# Designing an antibody against a Snodgrassella alvi peptidase-domain protein

The target is a peptidase S24/S26A/S26B/S26C domain-containing protein from Snodgrassella alvi, possibly just one domain of it. The site includes strand residues Ile22–Thr24, Val56, Ala58, Ser59, Leu63, Lys99 and Cys101, the Ala60–Gly62 loop, and Glu94 beside helical Asp96 and Thr97. All structures and binding effects here are computed estimates, not measurements.

Target sequence: MVEVSEKWARNNIGNNLKSISIITASGDSMHPTFHNGDWLFVDQTINFYEGDGIYVFASAIGLKVKRLQRALNGDLWVVSDNKAYTIDVIPKSELDTIKICGKVVATLRLERI

Starting antibody variable domains: VH: DVQLQESGPSLVKPSQTLSLTCSVTGDFDINDGWSWIRKFPGNRLEYMGYVFYQGFTGYNPSLKSRISITRDTSKNQYYLDLNSVTTEDTATYYCANVSGEYWGQGTLVTVSA VL: DIVLTQSPATLSVTPGNSVSLSCRASQSVSKHLHWYQQKSHESPRLLIKYASTLESGIPSRFRGRGRGTRFRLSINSVETEDFGMYFCQQVRLERTTFGGGTKLEIK

Predicted structure:
């Protein structure tokens, strides 16, 4: 468990801290937006697609963090910010294959000295 | 390595609440989640639901009105409550991580008068 | 829900022979299918992830293949320790489901 001061969190994340969860980024698929090991601050009250943004969603094998975009035809684009990765498209008829858990509202990178 | 162990009563009366605990020890990933699966007489497996360390949950719709999965991260324990049980809830109950790599030994729960 | 149909329900085999178990999905799960083994009085043991990836510590005589709706688990030269139940699990949907199982038994 990692704790930060309430004042720091309000200044950098927002005022509704009880709805914020922390997850740890894994892999390089969202480079350069965040890196392996970064802390991701997730607003759990945003558990639905509200527009372009980075979301956490549950899958049968764990949590995933990707940029989501909704196309005009209703399809959901699952985008890795690392351009070496391909874009996954979830057809609008299959949107029930994901469950949005929250929206990433801040990141924090720890540097080891 | 991660170790899981189920604990709770082996006999529950109809209409009562079945309550089980999954105790998790070892080196685990904060992004990991824990699920409950049960095996009925006749070898049928049923996925019941999950909870992640951060508190995200999902439930099998067939159980949604009766099931609750909660956690106590200070004890690294994960709890299953199944309300209003009937004899059809007699099964061996397992906890596992969501990826299926680690399973508890299972606990047989019999529902009878 | 995605229904997984496993066949045959029971498969009898002499040790040393090879077998193949079937799992059919009611709709495409792409490669999002896992295989488990469960011996009597034991917990399920993950064998194969994502249709074809062998889990660490699982003997190479186990092999998975398939995509979409049709999947197979092969066991080359069955050993006596391989007898038991085998289950497939689809992990494409958040609401994961299991197949009904195949019992692998001697002879």
């Amino acid at each position: 468990m990692v704790e930060v001061s309430e004042k720091w969190a309000r200044n950098n994340i927002g005022n509704n801290l009880k709805s914020i969860s922390i997850i740890t980024a894994s892999g390089d698929s969202m480079h350069p937006t965040f890196h392996n090991g970064d802390w991701l601050f997730v607003d759990q009250t945003i558990n639905f697609y509200e527009g372009d943004g980075i979301y956490v969603f549950a899958s049968a094998i764990g949590l995933k963090v990707k940029r989501l975009q909704r196309a005009l035809n209703g399809d959901l684009w699952v985008v890795s910010d690392n351009k070496a990765y391909t874009i996954d498209v979830i057809p609008k008829s299959e949107l029930d294959t994901i469950k949005i858990c929250g929206k990433v509202v801040a990141t924090l990178r720890l540097e080891r000295i | 390595d991660v170790q899981l162990q189920e604990s709770g009563p082996s006999l529950v009366k109809p209409s009562q609440t079945l309550s089980l605990t999954c105790s998790v020890t070892g080196d685990f990933d904060i992004n990991d989640g824990w699920s409950w699966i049960r095996k009925f007489p006749g070898n049928r497996l049923e996925y019941m639901g999950y909870v992640f360390y951060q508190g995200f949950t999902g439930y099998n719709p067939s159980l949604k009105s009766r099931i609750s999965i909660t956690r106590d991260t200070s004890k690294n324990q994960y709890y299953l409550d199944l309300n209003s049980v009937t004899t059809e809830d007699t099964a061996t109950y397992y906890c596992a991580n969501v990826s299926g790599e680690y399973w508890g030994q299972g606990t047989l729960v019999t529902v009878s008068a | 829900d995605i229904v997984l149909t496993q066949s045959p329900a029971t498969l009898s085999v002499t040790p040393g022979n090879s077998v193949s178990l079937s799992c059919r999905a009611s709709q495409s799960v792409s490669k999002h299918l896992h295989w488990y083994q469960q011996k009597s009085h034991e917990s399920p043991r993950l064998l194969i992830k994502y249709a074809s990836t062998l889990e660490s510590g699982i003997p190479s005589r186990f092999r998975g293949r398939g995509r979409g709706t049709r999947f197979r688990l092969s066991i080359n030269s069955v050993e006596t320790e391989d007898f038991g139940m085998y289950f497939c699990q689809q992990v494409r949907l958040e609401r994961t489901t299991f197949g009904g199982g195949t019992k692998l038994e001697i002879k």

Numbering is sequential along each chain. Antibody residues are marked heavy or light; unmarked residues belong to the target. Each step mutates the parent sequence, the best design so far.

## Step 1

Problem: Heavy Gly58 grazes Lys99, while heavy Ser99 and light His34 graze Ile61. Which way does predicted binding move with heavy Gly58Leu, heavy Ser99Gly and light His34Ser?

Solution: Sharply downward, and no reliable pose emerges. Leucine may crowd the interface, or the smaller residues may leave the loops unsupported; the effects cannot be separated.

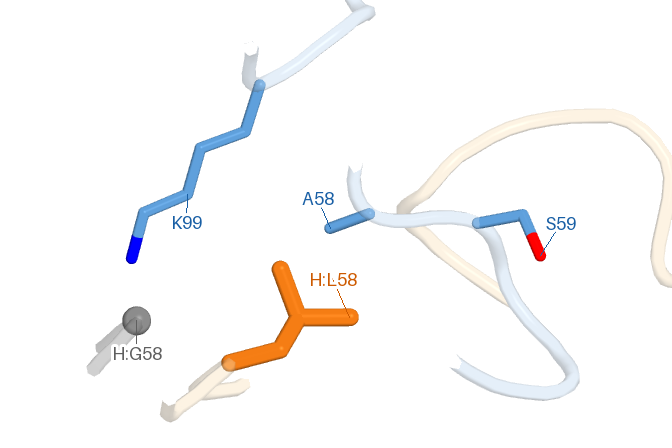
Heavy Gly58Leu near Ala58, Ser59 and Lys99, with old side chains gray, new ones orange and target residues blue. Only one of the repeated predictions is pictured each time, with dashes for its possible hydrogen bonds; only those that persist from model to model count as bonds in the text.

## Step 2

Problem: Heavy Tyr50 rests on Ala58, heavy Gly58 grazes Lys99, and light Arg92 forms a salt bridge with Glu94. Would heavy Tyr50Phe, heavy Gly58Asn and light Arg92Pro loosen the predicted grip?

Solution: Yes, greatly. The antibody cannot be placed confidently. Proline may distort light CDR3, though this is also a second setback involving heavy Gly58.

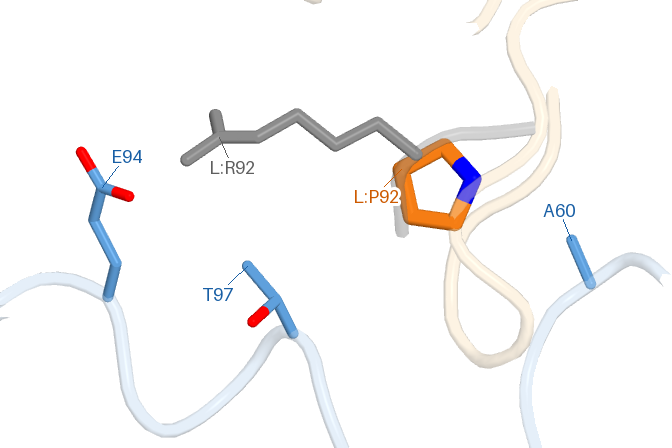
Light Arg92Pro near Ala60, Glu94 and Thr97.

## Step 3

Problem: Heavy Phe52, in CDR2, lies against Gly62 and Leu63. Is complex formation predicted to be favoured or disfavoured by heavy Phe52Leu?

Solution: Disfavoured. Leucine keeps both contacts and its neighbours gain some, but heavy Phe56 leaves Gln44. A flat ring probably fits the exposed glycine backbone better than a branched chain.

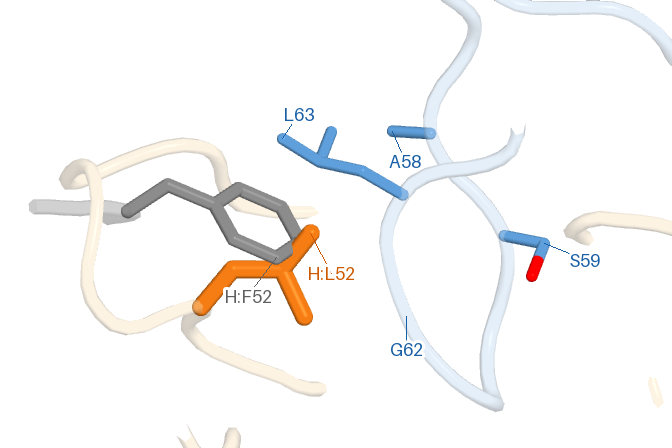
Heavy Phe52Leu near Ala58, Ser59, Gly62 and Leu63.

## Step 4

Problem: Light Arg92, in CDR3, pairs with Glu94. Is light Arg92Asp a predicted help, a hindrance or neither?

Solution: A help, and it enters the parent sequence. The aspartate sits near like-charged Asp96, so its own contacts do not explain the gain. The pose shifts: heavy Asn31 trades its Thr24 hydrogen bond for a backbone bond with Leu63, heavy Phe52 reaches Ala58, and heavy Gln54 reaches Leu63. This seating may outweigh the lost salt bridge and reduced light-chain packing on Ile61.

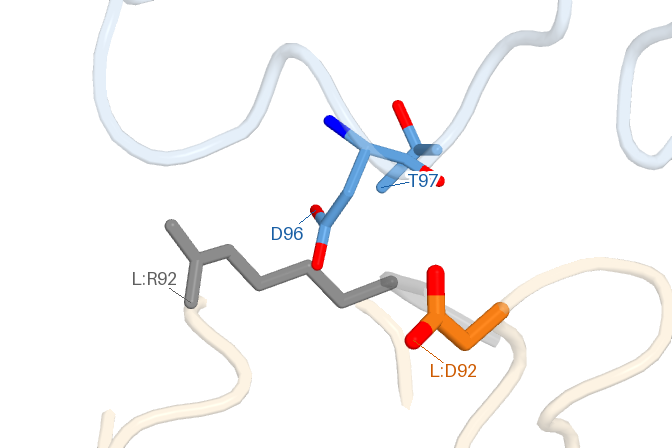
Light Arg92Asp near Asp96 and Thr97.

## Step 5

Problem: Light His32 hydrogen-bonds to Glu94 and touches Thr97, light Tyr50 skims Ala60 and Ile61, and light Asp92 lies near Asp96. Is predicted binding preserved, improved or reduced by light His32Phe, Tyr50Phe and Asp92His?

Solution: Greatly reduced. Light Phe50 meets Ile61, but light Phe32 only brushes it and light His92 finds no steady partner. The pose shifts again, probably at the heavy chain's expense: heavy Asn31 and Gln54 lose Leu63, and heavy Phe56 loses Val56.

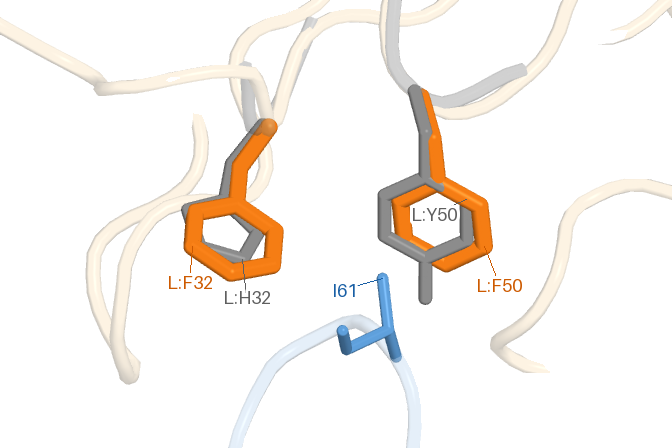
Light His32Phe and Tyr50Phe with Ile61.

## Step 6

Problem: Heavy Val98 packs against Ile61, light His32 bonds to Glu94, and light Tyr50 skims Ala60 and Ile61. Which way does predicted binding move with heavy Val98Leu, light His32Phe and light Tyr50Phe?

Solution: Upward, and all three are kept. Light Phe32 covers Ala60, Glu94 and Thr97, and light Phe50 covers Ala60 and Ile61. Heavy Leu98 only brushes Ser59–Gly62, while heavy Asn31 gains a hydrogen bond to Ser26. Nonpolar rings plausibly suit this hydrophobic loop, yet both appeared in step 5, so their value seems to depend on the accompanying mutations.

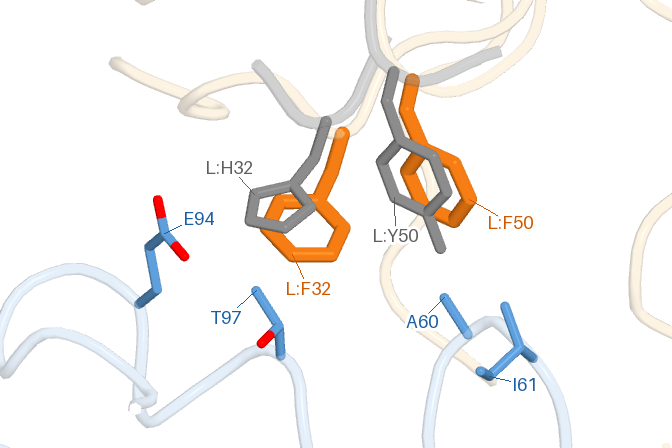
Light His32Phe and Tyr50Phe near Ala60, Ile61, Glu94 and Thr97.

## Step 7

Problem: Heavy Ser99, in CDR3, just reaches Ala60. Would heavy Ser99Thr loosen the predicted grip?

Solution: No, it stays about the same, and the parent sequence stands. Threonine, one methyl larger, packs against Ile61, apparently adding too little to matter.

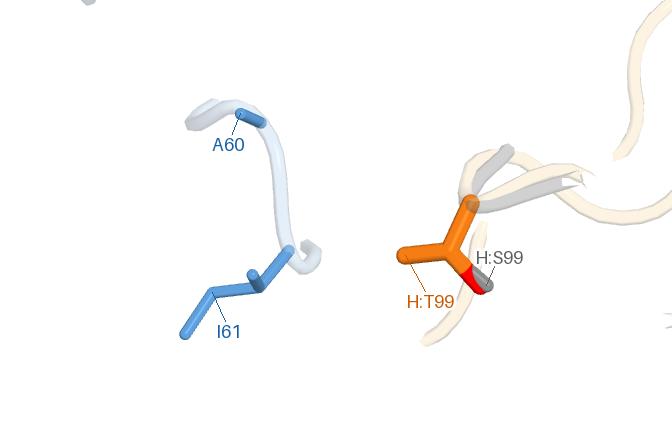
Heavy Ser99Thr near Ala60 and Ile61.

## Step 8

Problem: Heavy Leu98 lightly touches Ser59–Gly62. Is complex formation predicted to be favoured or disfavoured by heavy Leu98Pro?

Solution: Strongly disfavoured. Proline makes no lasting contact, and heavy Asn31 loses Ser26. Its rigid ring and missing backbone NH may reshape this short CDR3.

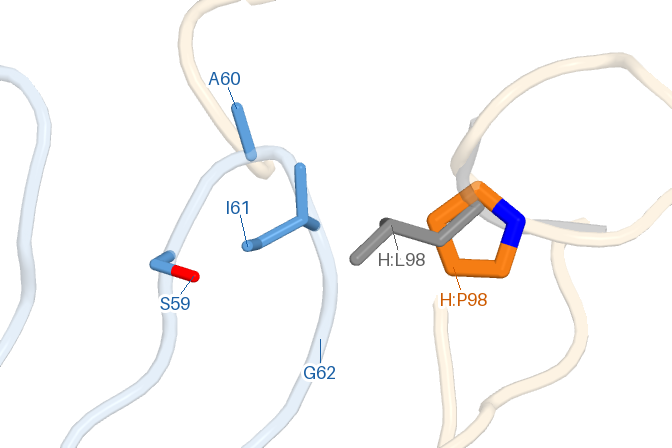
Heavy Leu98Pro near Ser59, Ala60, Ile61 and Gly62.

## Step 9

Problem: Heavy Gln54, in CDR2, leans on Ile23 and Leu63. Is heavy Gln54Asn a predicted help, a hindrance or neither?

Solution: A major hindrance, leaving no dependable pose. Asparagine keeps the amide but is one carbon shorter, suggesting that reach and nonpolar surface matter against these two hydrophobic residues.

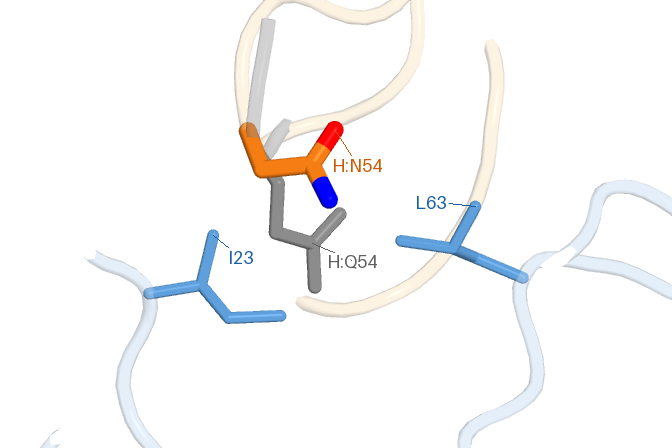
Heavy Gln54Asn near Ile23 and Leu63.

## Step 10

Problem: Light Leu93, in CDR3, nestles among Ala58, Ser59, Ile98 and Lys99. Is predicted binding preserved, improved or reduced by light Leu93Gln?

Solution: Greatly reduced. Glutamine hydrogen-bonds to the Thr97 backbone but retains only Ala58 of those four partners. One polar bond apparently cannot replace snug hydrophobic packing.

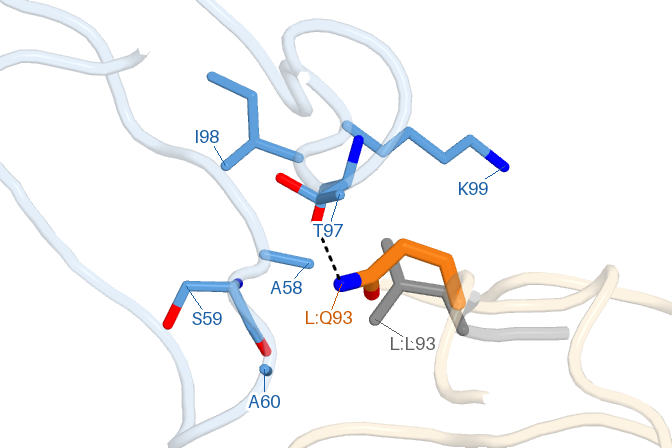
Light Leu93Gln near Ala58–Ala60 and Thr97–Lys99.

## Step 11

Problem: Heavy Tyr50 grazes Ala58 and Lys99, heavy Phe56 contacts Ile23, Gln44, Val56, Leu63 and Cys101, and heavy Leu98 skims Ser59–Gly62. Which way does predicted binding move with heavy Tyr50Trp, Phe56Ser and Leu98His?

Solution: Sharply downward, with no credible pose. Removing the widely connected heavy Phe56 ring is a likely cause, although the other mutations may contribute.

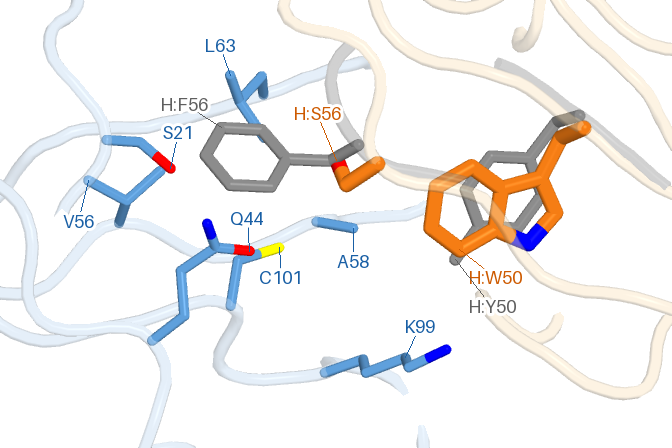
Heavy Phe56Ser and Tyr50Trp near Gln44, Val56, Ala58, Leu63, Lys99 and Cys101.

## Step 12

Problem: Heavy Phe52 covers Ala58, Gly62 and Leu63, light Ser30 hydrogen-bonds to Glu94, and light Leu93 sits among Ala58, Ser59, Ile98 and Lys99. Would heavy Phe52Ser, light Ser30Gly and light Leu93Ala loosen the predicted grip?

Solution: Yes, severely, and the pose becomes uncertain. All three side chains shrink, presumably stripping packing from two positions already shown to be sensitive and removing a hydrogen bond.

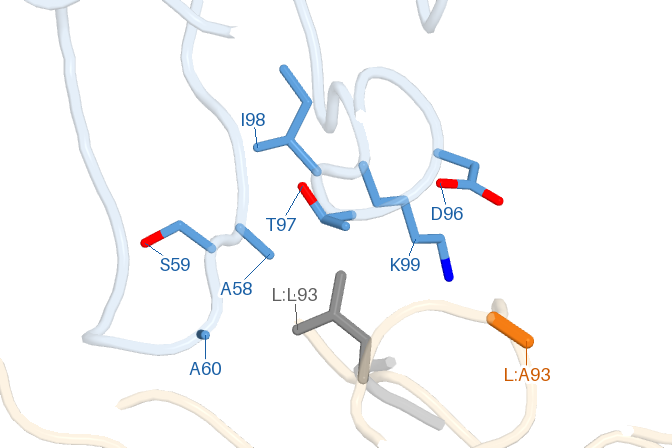
Light Leu93Ala near Ala58–Ala60 and Asp96–Lys99.

## Step 13

Problem: Heavy Gln54 touches Ile23 and Leu63, heavy Ser99 grazes Ala60, and light Asp92 lies near Asp96. Is complex formation predicted to be favoured or disfavoured by heavy Gln54Tyr, heavy Ser99Thr and light Asp92His?

Solution: Favoured, and all three join the parent sequence. Heavy Tyr54 keeps both contacts and hydrogen-bonds to the Thr24 backbone. Light His92 replaces charge repulsion with hydrogen bonds to Asp96 and its backbone, which it lacked in step 5. Heavy Thr99 meets Ile61 but was neutral alone, so the other two probably drive the gain, in unknown shares.

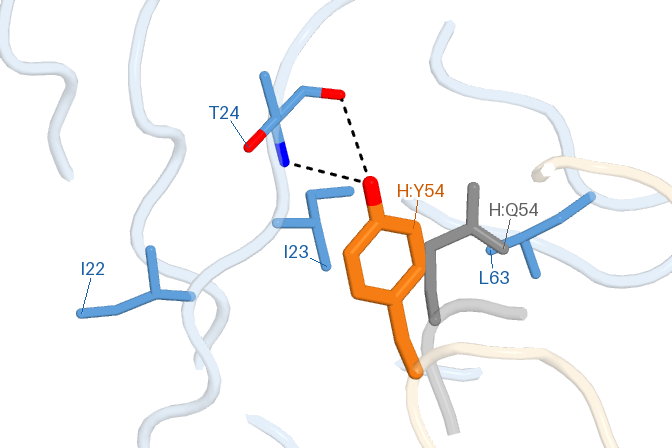
Heavy Gln54Tyr near Ile22, Ile23, Thr24 and Leu63.

## Step 14

Problem: Heavy Asn31 bonds to Ser26 and Leu63, heavy Phe52 covers Ala58, Gly62 and Leu63, and light His92 bonds to Asp96. Are heavy Asn31Ser, heavy Phe52Lys and light His92Ile together a predicted help, a hindrance or neither?

Solution: A major hindrance; no convincing complex forms in the prediction. Lysine would bring charge to a nonpolar patch, serine may fall short of Ser26, and isoleucine's side chain cannot hydrogen-bond. Any could be responsible.

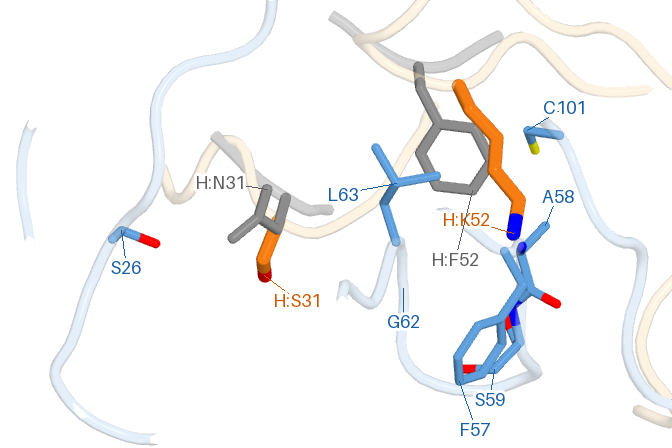
Heavy Phe52Lys and Asn31Ser near Ser26, Ala58, Gly62 and Leu63.

## Step 15

Problem: Heavy Phe52 covers Ala58, Gly62 and Leu63, heavy Gly58 grazes Lys99, and heavy Leu98 skims Ser59–Gly62. Is predicted binding preserved, improved or reduced by heavy Phe52Pro, Gly58Phe and Leu98Ile?

Solution: Greatly reduced, without a trustworthy pose. Proline removes the aromatic face and may distort heavy CDR2, while phenylalanine may not fit where glycine sat. Neither is tested alone.

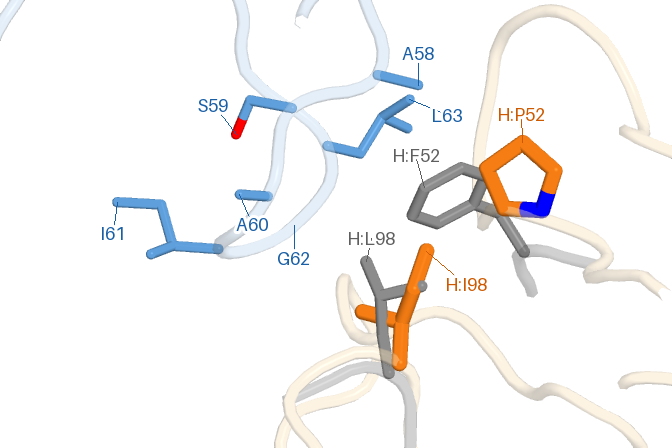
Heavy Phe52Pro and Leu98Ile near Ala58–Leu63.

## What this target wants

The best design comes from step 13, with a confidently modelled interface and far better predicted binding than the start. It carries heavy Gln54Tyr, Val98Leu and Ser99Thr, and light His32Phe, Tyr50Phe and Arg92His.

Final sequence: VH: DVQLQESGPSLVKPSQTLSLTCSVTGDFDINDGWSWIRKFPGNRLEYMGYVFYYGFTGYNPSLKSRISITRDTSKNQYYLDLNSVTTEDTATYYCANLTGEYWGQGTLVTVSA VL: DIVLTQSPATLSVTPGNSVSLSCRASQSVSKFLHWYQQKSHESPRLLIKFASTLESGIPSRFRGRGRGTRFRLSINSVETEDFGMYFCQQVHLERTTFGGGTKLEIK

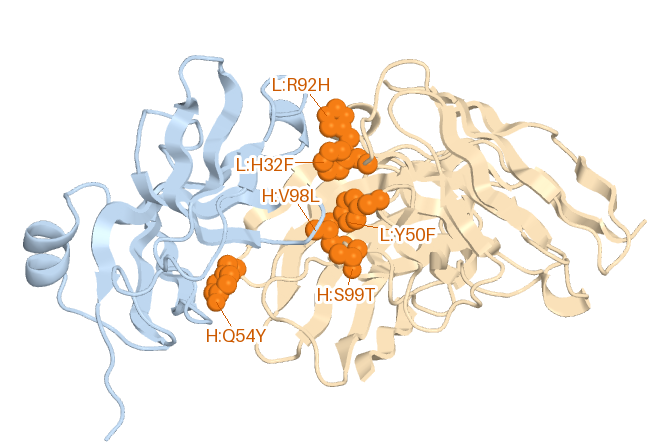
The final complex, with target pale blue, antibody pale orange and side chains that differ from the start as orange spheres.

The predictions favour aromatic heavy CDR2 residues around Leu63: heavy Phe52 over Gly62, heavy Tyr54 reaching Ile23 and Thr24, and heavy Phe56 against Val56 and Cys101. On the light chain, they favour hydrophobic Leu93 between Ala58 and Ile98 and, in the right combination, Phe32 and Phe50 around the Ala60–Ile61 loop.

Polar contacts complete the modelled interface: heavy Asn31 with Ser26 and Leu63, light Ser30 with Glu94, light His92 with Asp96, and both light Glu94 and the heavy Thr57 backbone with Lys99.

The predictions argue against losing the ring at heavy 52, shortening heavy 54, placing proline at heavy 98 or making light 93 polar. Replacing heavy Gly58 or Phe56 also looks risky, though both are changed only alongside other mutations.